# Side-chain changes in a minibinder modelled against a peptidylprolyl isomerase

A helix-borne tryptophan, accompanied by tyrosines and phenylalanines, marks the binding site on this peptidylprolyl isomerase from leotiomyceta. Around these aromatic residues run glycine-rich loops bearing both acidic and basic side chains.

Target sequence: MSLRALTRNLHHTLTLTPRITTTTTLHPINRFFTTTSSNMGVQKTVLVEGSGPSPQKGDTVTMLYTGWLKEAGKKDGKGKQFDTTEKPGRGPFKTPIGVGRVIQGWDEGVVQMKLGEKARLDISSDFAYGSQDVGGGLIPANSELIFEVELKKIN

Starting 64-residue minibinder: EEFDFSLKGTYGSLAFKWPAEKEELEEMLKYFKKVLKIGTKEQKEFAKERIEMIEKMLEKKKKQ

This is the structural model for those sequences.
């Protein structure tokens, strides 16, 4: 799925922007639905509902996460796992959110979460690392990413 | 002690905007090399992964 056409042209809503991702009806049991946020570089899908507040820009969030390269044809689109907080020797990830310290898909996706929520973030390459190769090929240039995240604490 | 292990789950995260500048990469490298000296076994394993990544990125910058 290419976001390049969207970022190239700031078109009026009638022609290009709100309906770029389609629902697939060809799979007899599996349904994918798309929120409008996936057409803006990040799509958040709730996995476990939270019940608390959402973070505001500038809040420090404490997160658990696992990240994969997005790869068509893999189960749930999850290719190679490149990072996780769920290993011994790691711990929760703390960061200011909404202020450009993290990749853009996190800044825009995590502020939509409620405290206690677990979610999946589908992140386009330009909302991730773009054309930058990170870690000597661990995250190749132009990679789309999947994160599963949990919002553990705000401030 | 200057070394703050409270950053261990945060530093090196691939949710961050990963640094592109040589100086920041070298500072990260120093952090993880210190983890190799004084960290737990599991922290050292993670540090080895991050060191390899950082060294590859620094090597590419020398060739450019």
């Amino acid at each position: 799925m290419s976001l390049r056409a969207l970022t190239r042209n700031l078109h009026h809503t009638l022609t290009l922007t709100p309906r770029i991702t389609t629902t697939t009806t060809l799979h007899p049991i599996n349904r994918f639905f798309t929120t409008t946020s996936s057409n803006m570089g990040v799509q958040k899908t709730v996995l476990v509902e939270g019940s608390g507040p959402s973070p505001q820009k500038g809040d420090t969030v404490t997160m658990l996460y696992t990240g994969w390269l997005k790869e068509a044809g893999k189960k749930d689109g999850k290719g190679k796992q490149f990072d996780t907080t769920e290993k011994p020797g790691r711990g929760p990830f703390k960061t200011p959110i909404g202020v450009g310290r993290v990749i853009q898909g996190w800044d825009e996706g995590v502020v939509q979460m409620k405290l206690g929520e677990k979610a999946r973030l589908d992140i386009s390459s330009d909302f991730a690392y773009g054309s930058q190769d990170v870690g000597g090929g661990l995250i190749p240039a132009n990679s789309e990413l999947i994160f599963e995240v949990e919002l553990k604490k705000i401030n | 002690e200057e070394f703050d292990f409270s950053l261990k789950g945060t530093y090196g995260s691939l949710a961050f905007k990963w640094p592109a500048e040589k100086e920041e990469l070298e500072e990260m490298l120093k952090y993880f090399k210190k983890v190799l000296k004084i960290g737990t076994k599991e922290q050292k394993e993670f540090a080895k992964e991050r060191i390899e990544m950082i060294e590859k990125m620094l090597e590419k910058k020398k060739k450019q």

In the starting design, a binder loop spanning Ser13 to Trp18 lay across the aromatic site, hydrogen bonding to target Tyr65, Asp83, Arg101, Ile103 and Tyr129. The binder's first helix touched target Phe93, and its third helix ran along the surrounding loops. All structures and outcomes described here were computed, and none was measured. Each mutant was made from, and compared with, the best design up to that point, termed the current lead.

## 1. Glu42Arg

Glu42Arg, in the binder's third helix, was predicted to weaken binding. Both side chains rested against target Pro88, so reversing the charge brought no new partner, while binder Lys17 lost contact with target Gly100. The starting design remained the current lead.

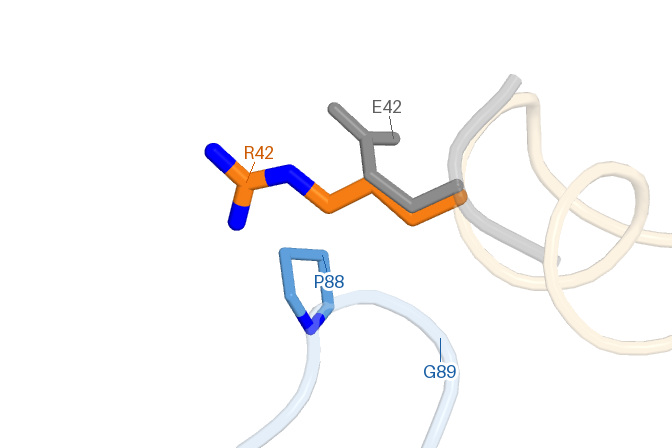
Glu42Arg beside target Pro88 and Gly89, with the old side chain gray, the new one orange and target residues blue. Each close-up shows one of several predicted models, with close polar atoms joined by dashes; the text follows the consensus of the predictions, so the two can differ.

## 2. Leu14Ile + Glu42Asp + Lys56His

The mutant Leu14Ile + Glu42Asp + Lys56His underperformed in silico. Ile14 kept leucine's contacts in the central loop and added packing against target Tyr129 and Leu138. Asp42 and His56 still met target Pro88 and Gly136, respectively. Binder Lys17 and Met57 lost contacts with target glycines, but no single change could be blamed.

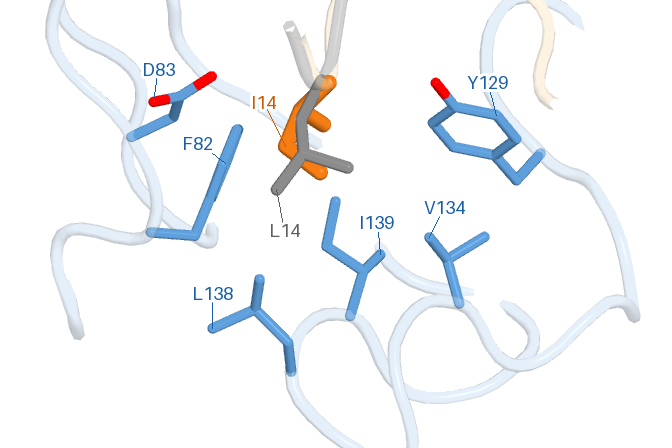
Leu14Ile among target Phe82, Asp83, Tyr129, Leu138 and Ile139.

## 3. Leu7Gln + Gly9Asn + Met57Glu

Leu7Gln + Gly9Asn + Met57Glu gave a better predicted binder, which became the current lead. In the first helix, Gly9 had only grazed the target, whereas Asn9 hydrogen bonded to target Arg90 and the Gly91 backbone and packed against Pro92. Position 7 still had no stable contact, and Glu57 loosened methionine's contact with target Gly135. An amide suits this polar loop, although asparagine's contribution was not isolated.

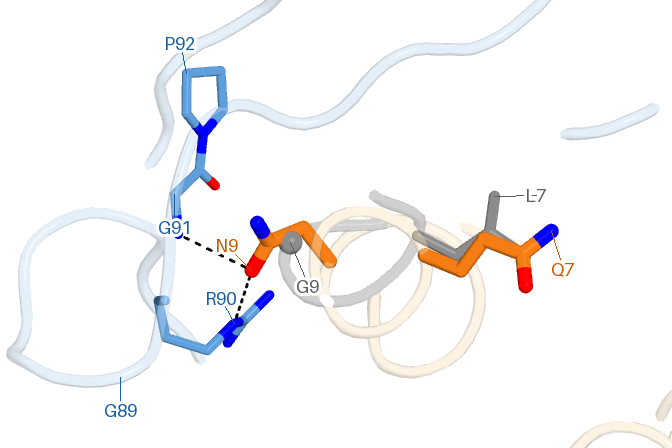
Gly9Asn and Leu7Gln, shown with target Gly89, Arg90, Gly91 and Pro92.

## 4. Phe16Pro

With Phe16Pro, the modelled interaction became weaker. This loop position traded packing on target Arg101 for Phe93 and kept its backbone hydrogen bond to Tyr129. Neighbouring binder Lys17 lost contact with target Val102, suggesting that proline's rigid ring disturbed the loop.

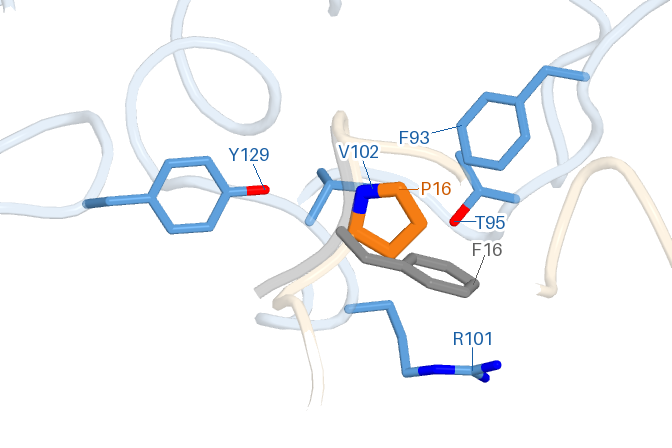
Phe16Pro near target Phe93, Arg101, Val102 and Tyr129.

## 5. Thr10Ile

Thr10Ile was expected to hurt binding. Both residues only brushed target Phe93, but elsewhere in the first helix, Lys8 lost its packing on target Gly89 and Arg90, and Asn9 its hydrogen bond to Arg90. The larger, nonpolar side chain may have shifted the helix.

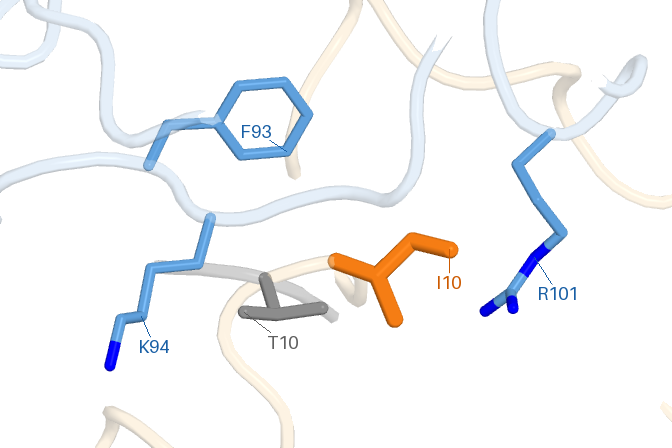
Thr10Ile with target Phe93, Lys94 and Arg101.

## 6. Phe16Gln

Phe16Gln outperformed the current lead in silico and replaced it. Glutamine preserved the backbone hydrogen bond to target Tyr129 but gave up phenylalanine's packing on Arg101. No new contact explained the gain; a flexible polar side chain may simply have suited this position better than an aromatic ring.

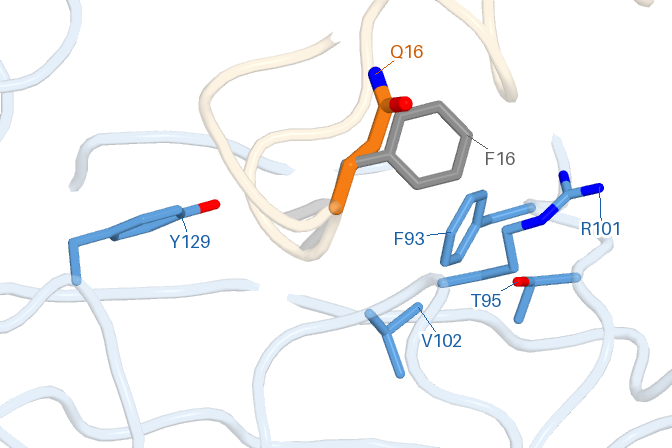
Phe16Gln near target Phe93, Arg101, Val102 and Tyr129.

## 7. Lys8Ser

Lys8Ser was predicted to strengthen binding and was carried forward. Lysine had packed on target Gly89 and Arg90 and hydrogen bonded to the Gly89 backbone, whereas serine made no lasting contact. Removing a positive charge beside Arg90 may have helped. Binder Leu14 also gained packing on target Ile139, and binder Lys60 a hydrogen bond to the target Asp133 backbone.

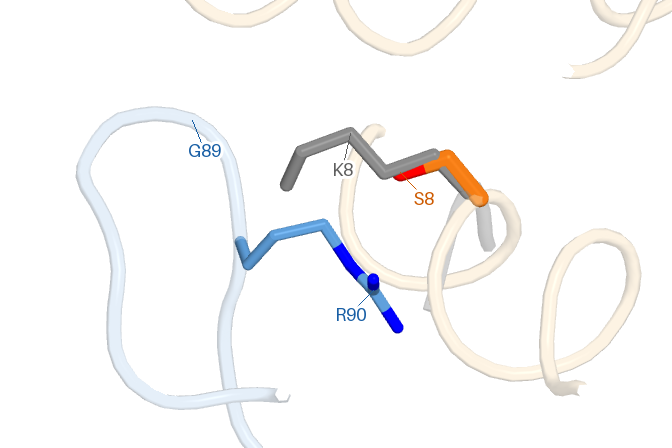
Lys8Ser beside target Gly89 and Arg90.

## 8. Gln16Pro

Gln16Pro produced a far poorer predicted binder. Proline again touched target Phe93 and retained the backbone bond to Tyr129. The loop's other contacts shifted: Ser13 and Leu14 gained hydrogen bonds to target Arg90 and Tyr65, respectively, while Ala15 lost target Phe147. As before, backbone restriction was a plausible cause.

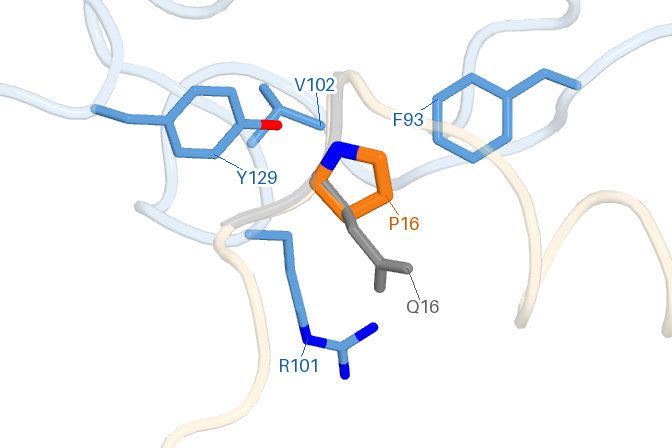
Gln16Pro with target Phe93, Arg101, Val102 and Tyr129.

## 9. Thr10Ile

Thr10Ile, now made in the updated lead, was predicted to weaken binding greatly. Isoleucine, like threonine, only skimmed target Phe93 and Lys94, and binder Asn9 even gained a hydrogen bond to the target Pro92 backbone. These contacts did not account for the loss.

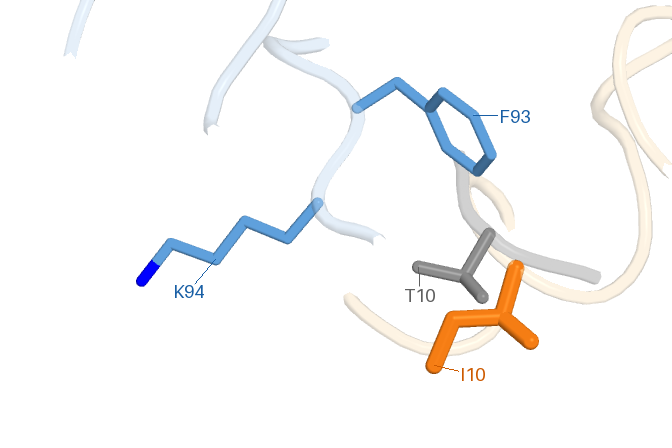
Thr10Ile next to target Phe93 and Lys94.

## 10. Ala20Pro

Ala20Pro strengthened the modelled interaction and gave the next current lead. Neither residue made steady contact with the target. Binder Gln16 gained packing on target Phe93, while binder Glu49 lost its salt bridge to target Lys87 and binder Lys60 its bond to target Asp133. Proline may have acted indirectly, stiffening the loop just beyond its binding segment.

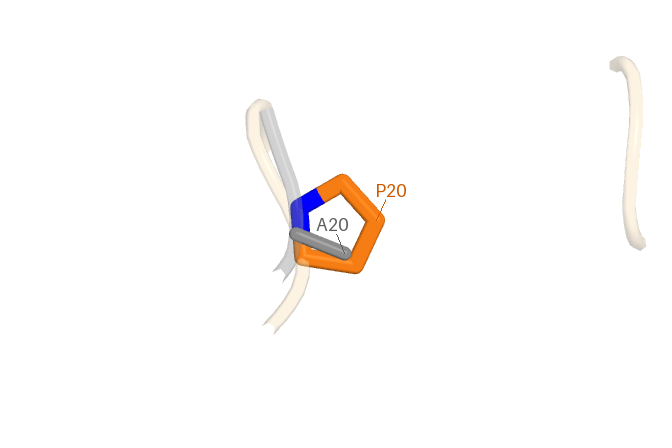
Ala20Pro, with no target residue close enough to be drawn.

## 11. Thr10Glu + Leu14Phe + Ala15Pro

Together, Thr10Glu + Leu14Phe + Ala15Pro were expected to hurt binding. Phe14 and Pro15 touched more of the site, adding target Val134 and Tyr65, among others. However, Glu10 lost the hydrogen bond that threonine made to the target Lys94 backbone in this lead, and binder Asn9 disengaged from target Arg90. Broader packing apparently did not offset these losses.

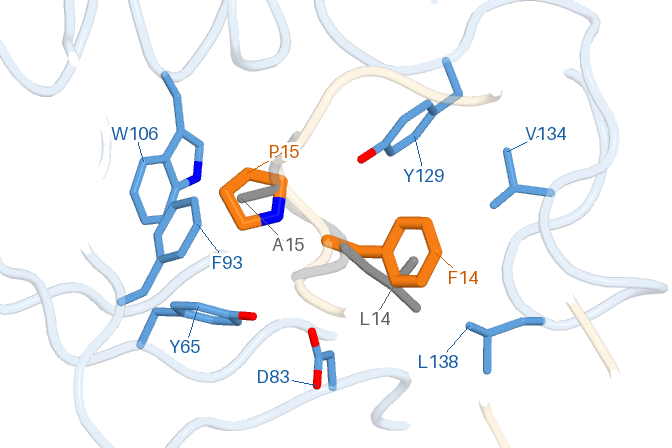
Leu14Phe and Ala15Pro among target Tyr65, Phe93, Trp106, Tyr129 and Val134.

## 12. Lys17Ile

Lys17Ile left predicted binding about the same and was not retained. Packing moved from target Gly100 to Arg101, while the Val102 contact and the backbone hydrogen bond with Arg101 persisted. This loop position seemed to rely chiefly on its main chain.

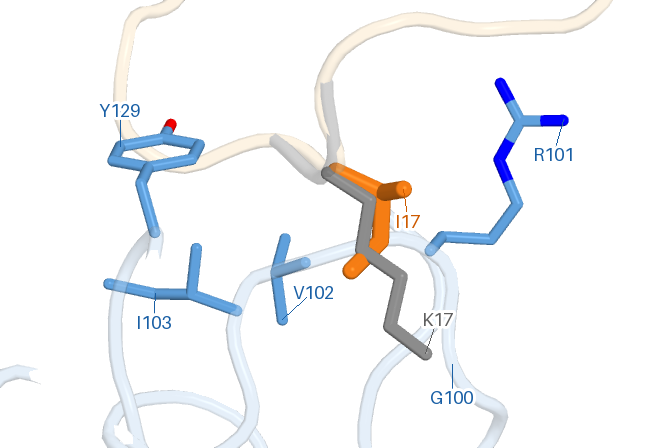
Lys17Ile alongside target Gly100, Arg101 and Val102.

## 13. Phe46Gln

Phe46Gln, in the third helix, underperformed in silico. Glutamine still lay against target Arg90, but an amide cannot offer the cation–π attraction of an aromatic ring, which may explain the result. Binder Thr10 also lost its bond to target Lys94, and binder Lys17 its contact with target Gly100.

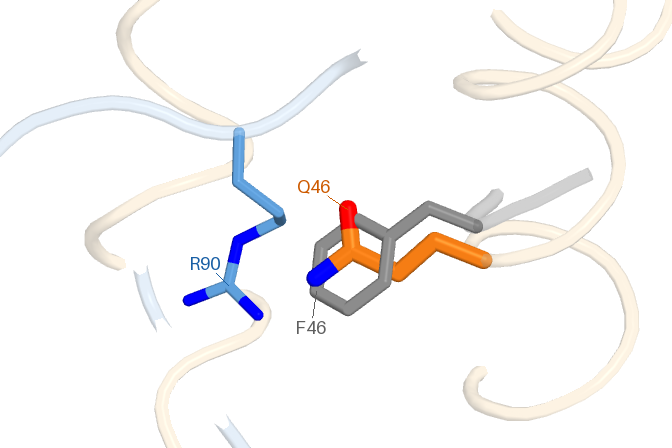
Phe46Gln against target Arg90.

## 14. Asn9Leu + Gln16Met + Lys17Leu

The modelled interaction became much weaker with Asn9Leu + Gln16Met + Lys17Leu. Leu9 packed on target Gly91 and Pro92 but lacked asparagine's hydrogen bonds to Arg90 and Gly91. Met16 added contact with target Arg101, and Leu17 with Arg101 and Ile103. Losing the polar bonds was a plausible cause, though the changes were not separated.

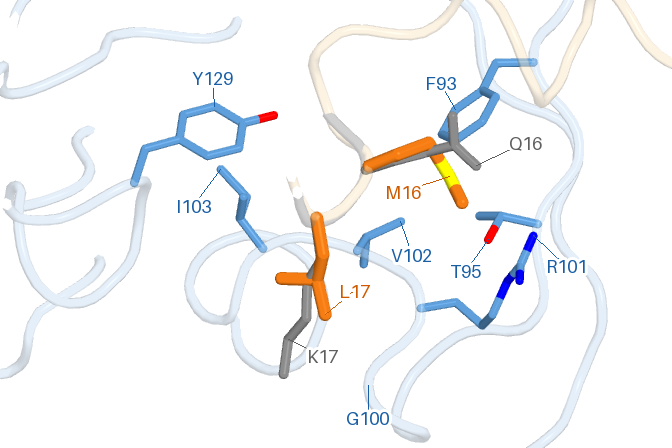
Lys17Leu and Gln16Met with target Phe93, Arg101, Val102 and Ile103.

## 15. Ala15Pro

Ala15Pro alone performed on a par with the current lead in silico and was not adopted. Proline kept alanine's contacts with target Trp106 and Phe147 and its backbone bond to Ile103, adding packing on Tyr65 and Phe93. Binder Leu14, however, lost its backbone bond to target Tyr129. This tolerance suggested that mutant 11 had suffered from its other changes or their combination.

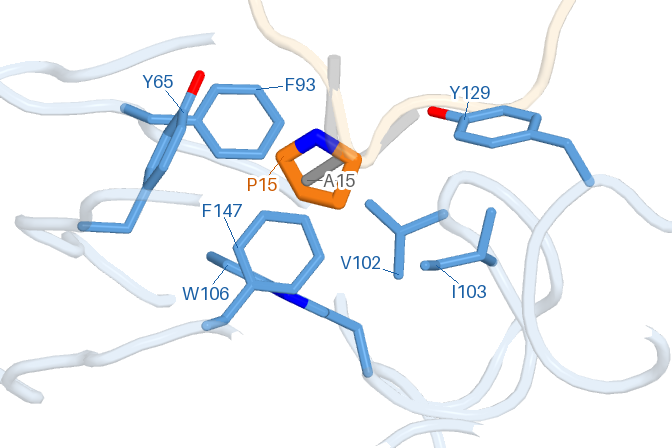
Ala15Pro among target Tyr65, Phe93, Ile103, Trp106 and Phe147.

## 16. Asn9Gly + Gln16Ala + Gln43Arg

Asn9Gly + Gln16Ala + Gln43Arg yielded a poorer predicted binder. Gly9 reached target Arg90 only through its backbone and lost Gly91, while Ala16 no longer touched target Phe93. Arg43 packed on target Gly89 as glutamine had, but brought positive charge to the Arg90 loop. Any of these could have contributed.

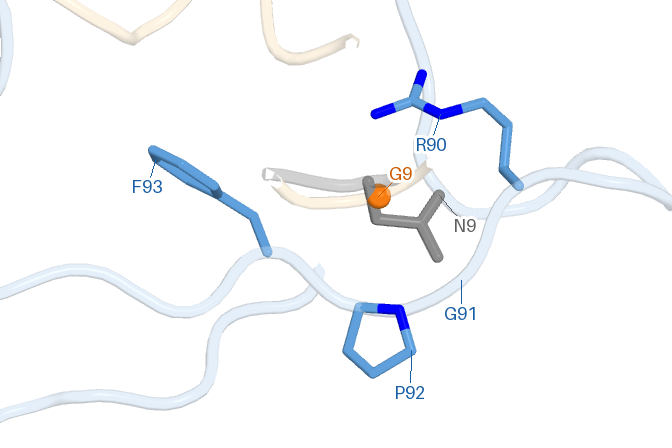
Asn9Gly beside target Arg90, Gly91, Pro92 and Phe93.

## 17. Glu49Gln

Glu49Gln made no appreciable difference to predicted binding, and the lead stood. Glutamate in the third helix had only a marginal contact with target Lys87, and glutamine had none that persisted, so the charge appeared dispensable.

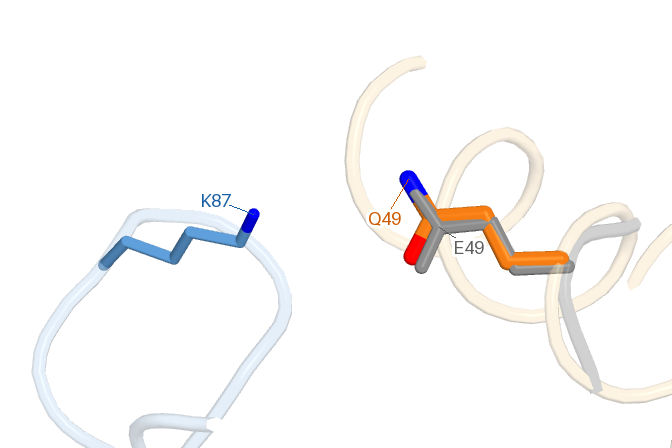
Glu49Gln near target Lys87.

## 18. Gln16Lys

Predicted binding was essentially unchanged by Gln16Lys, which was not kept. Lysine reproduced glutamine's packing on target Phe93 and its backbone bond to Tyr129, consistent with a position that accepts long, flexible polar side chains.

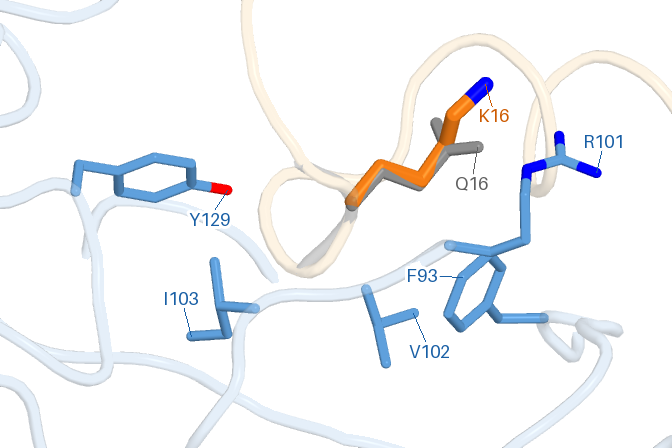
Gln16Lys with target Phe93, Arg101, Val102 and Tyr129.

## The final design and what the target favors

The best design was mutant 10, carrying Leu7Gln + Lys8Ser + Gly9Asn + Phe16Gln + Ala20Pro + Met57Glu. It far outperformed the starting design in silico, and its interface was predicted with confidence.

Final sequence: EEFDFSQSNTYGSLAQKWPPEKEELEEMLKYFKKVLKIGTKEQKEFAKERIEMIEKELEKKKKQ

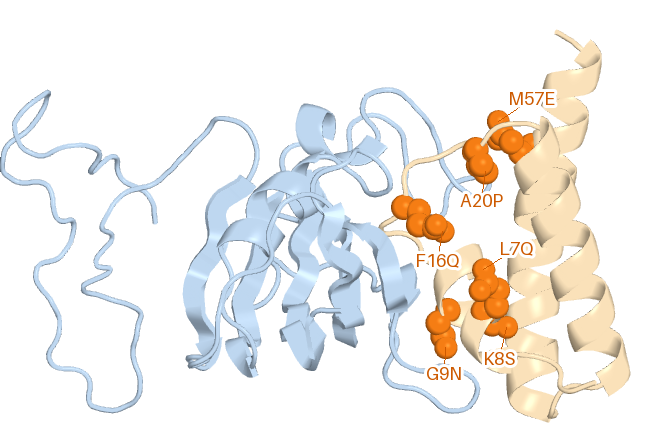
The final complex, with the target pale blue, the binder pale orange and side chains that differ from the start as orange spheres.

The predictions favored an interface centred on binder residues 13 to 18, whose backbone bonded to target Asp83, Arg101, Ile103 and Tyr129. Leu14 supplied hydrophobic packing against target Phe82 and Leu138, and alanine or proline at 15 fitted against Trp106 and Phe147. Position 16 did best with glutamine or lysine, position 17 accepted lysine or isoleucine, and proline was favored at 20, outside the contact surface.

Around target Arg90, the models preferred small, uncharged serine at binder position 8, threonine at 10 and an aromatic ring at 46. They also supported a hydrogen-bonding asparagine at 9, though it was only varied alongside other changes. Salt bridges from binder Arg50 to target Asp83 and from binder Glu24 to target Arg101 were present but untested. The predictions argued against proline at 16, isoleucine at 10, arginine at 42 and glutamine at 46, and against assuming that additional hydrophobic contacts will make a better binder.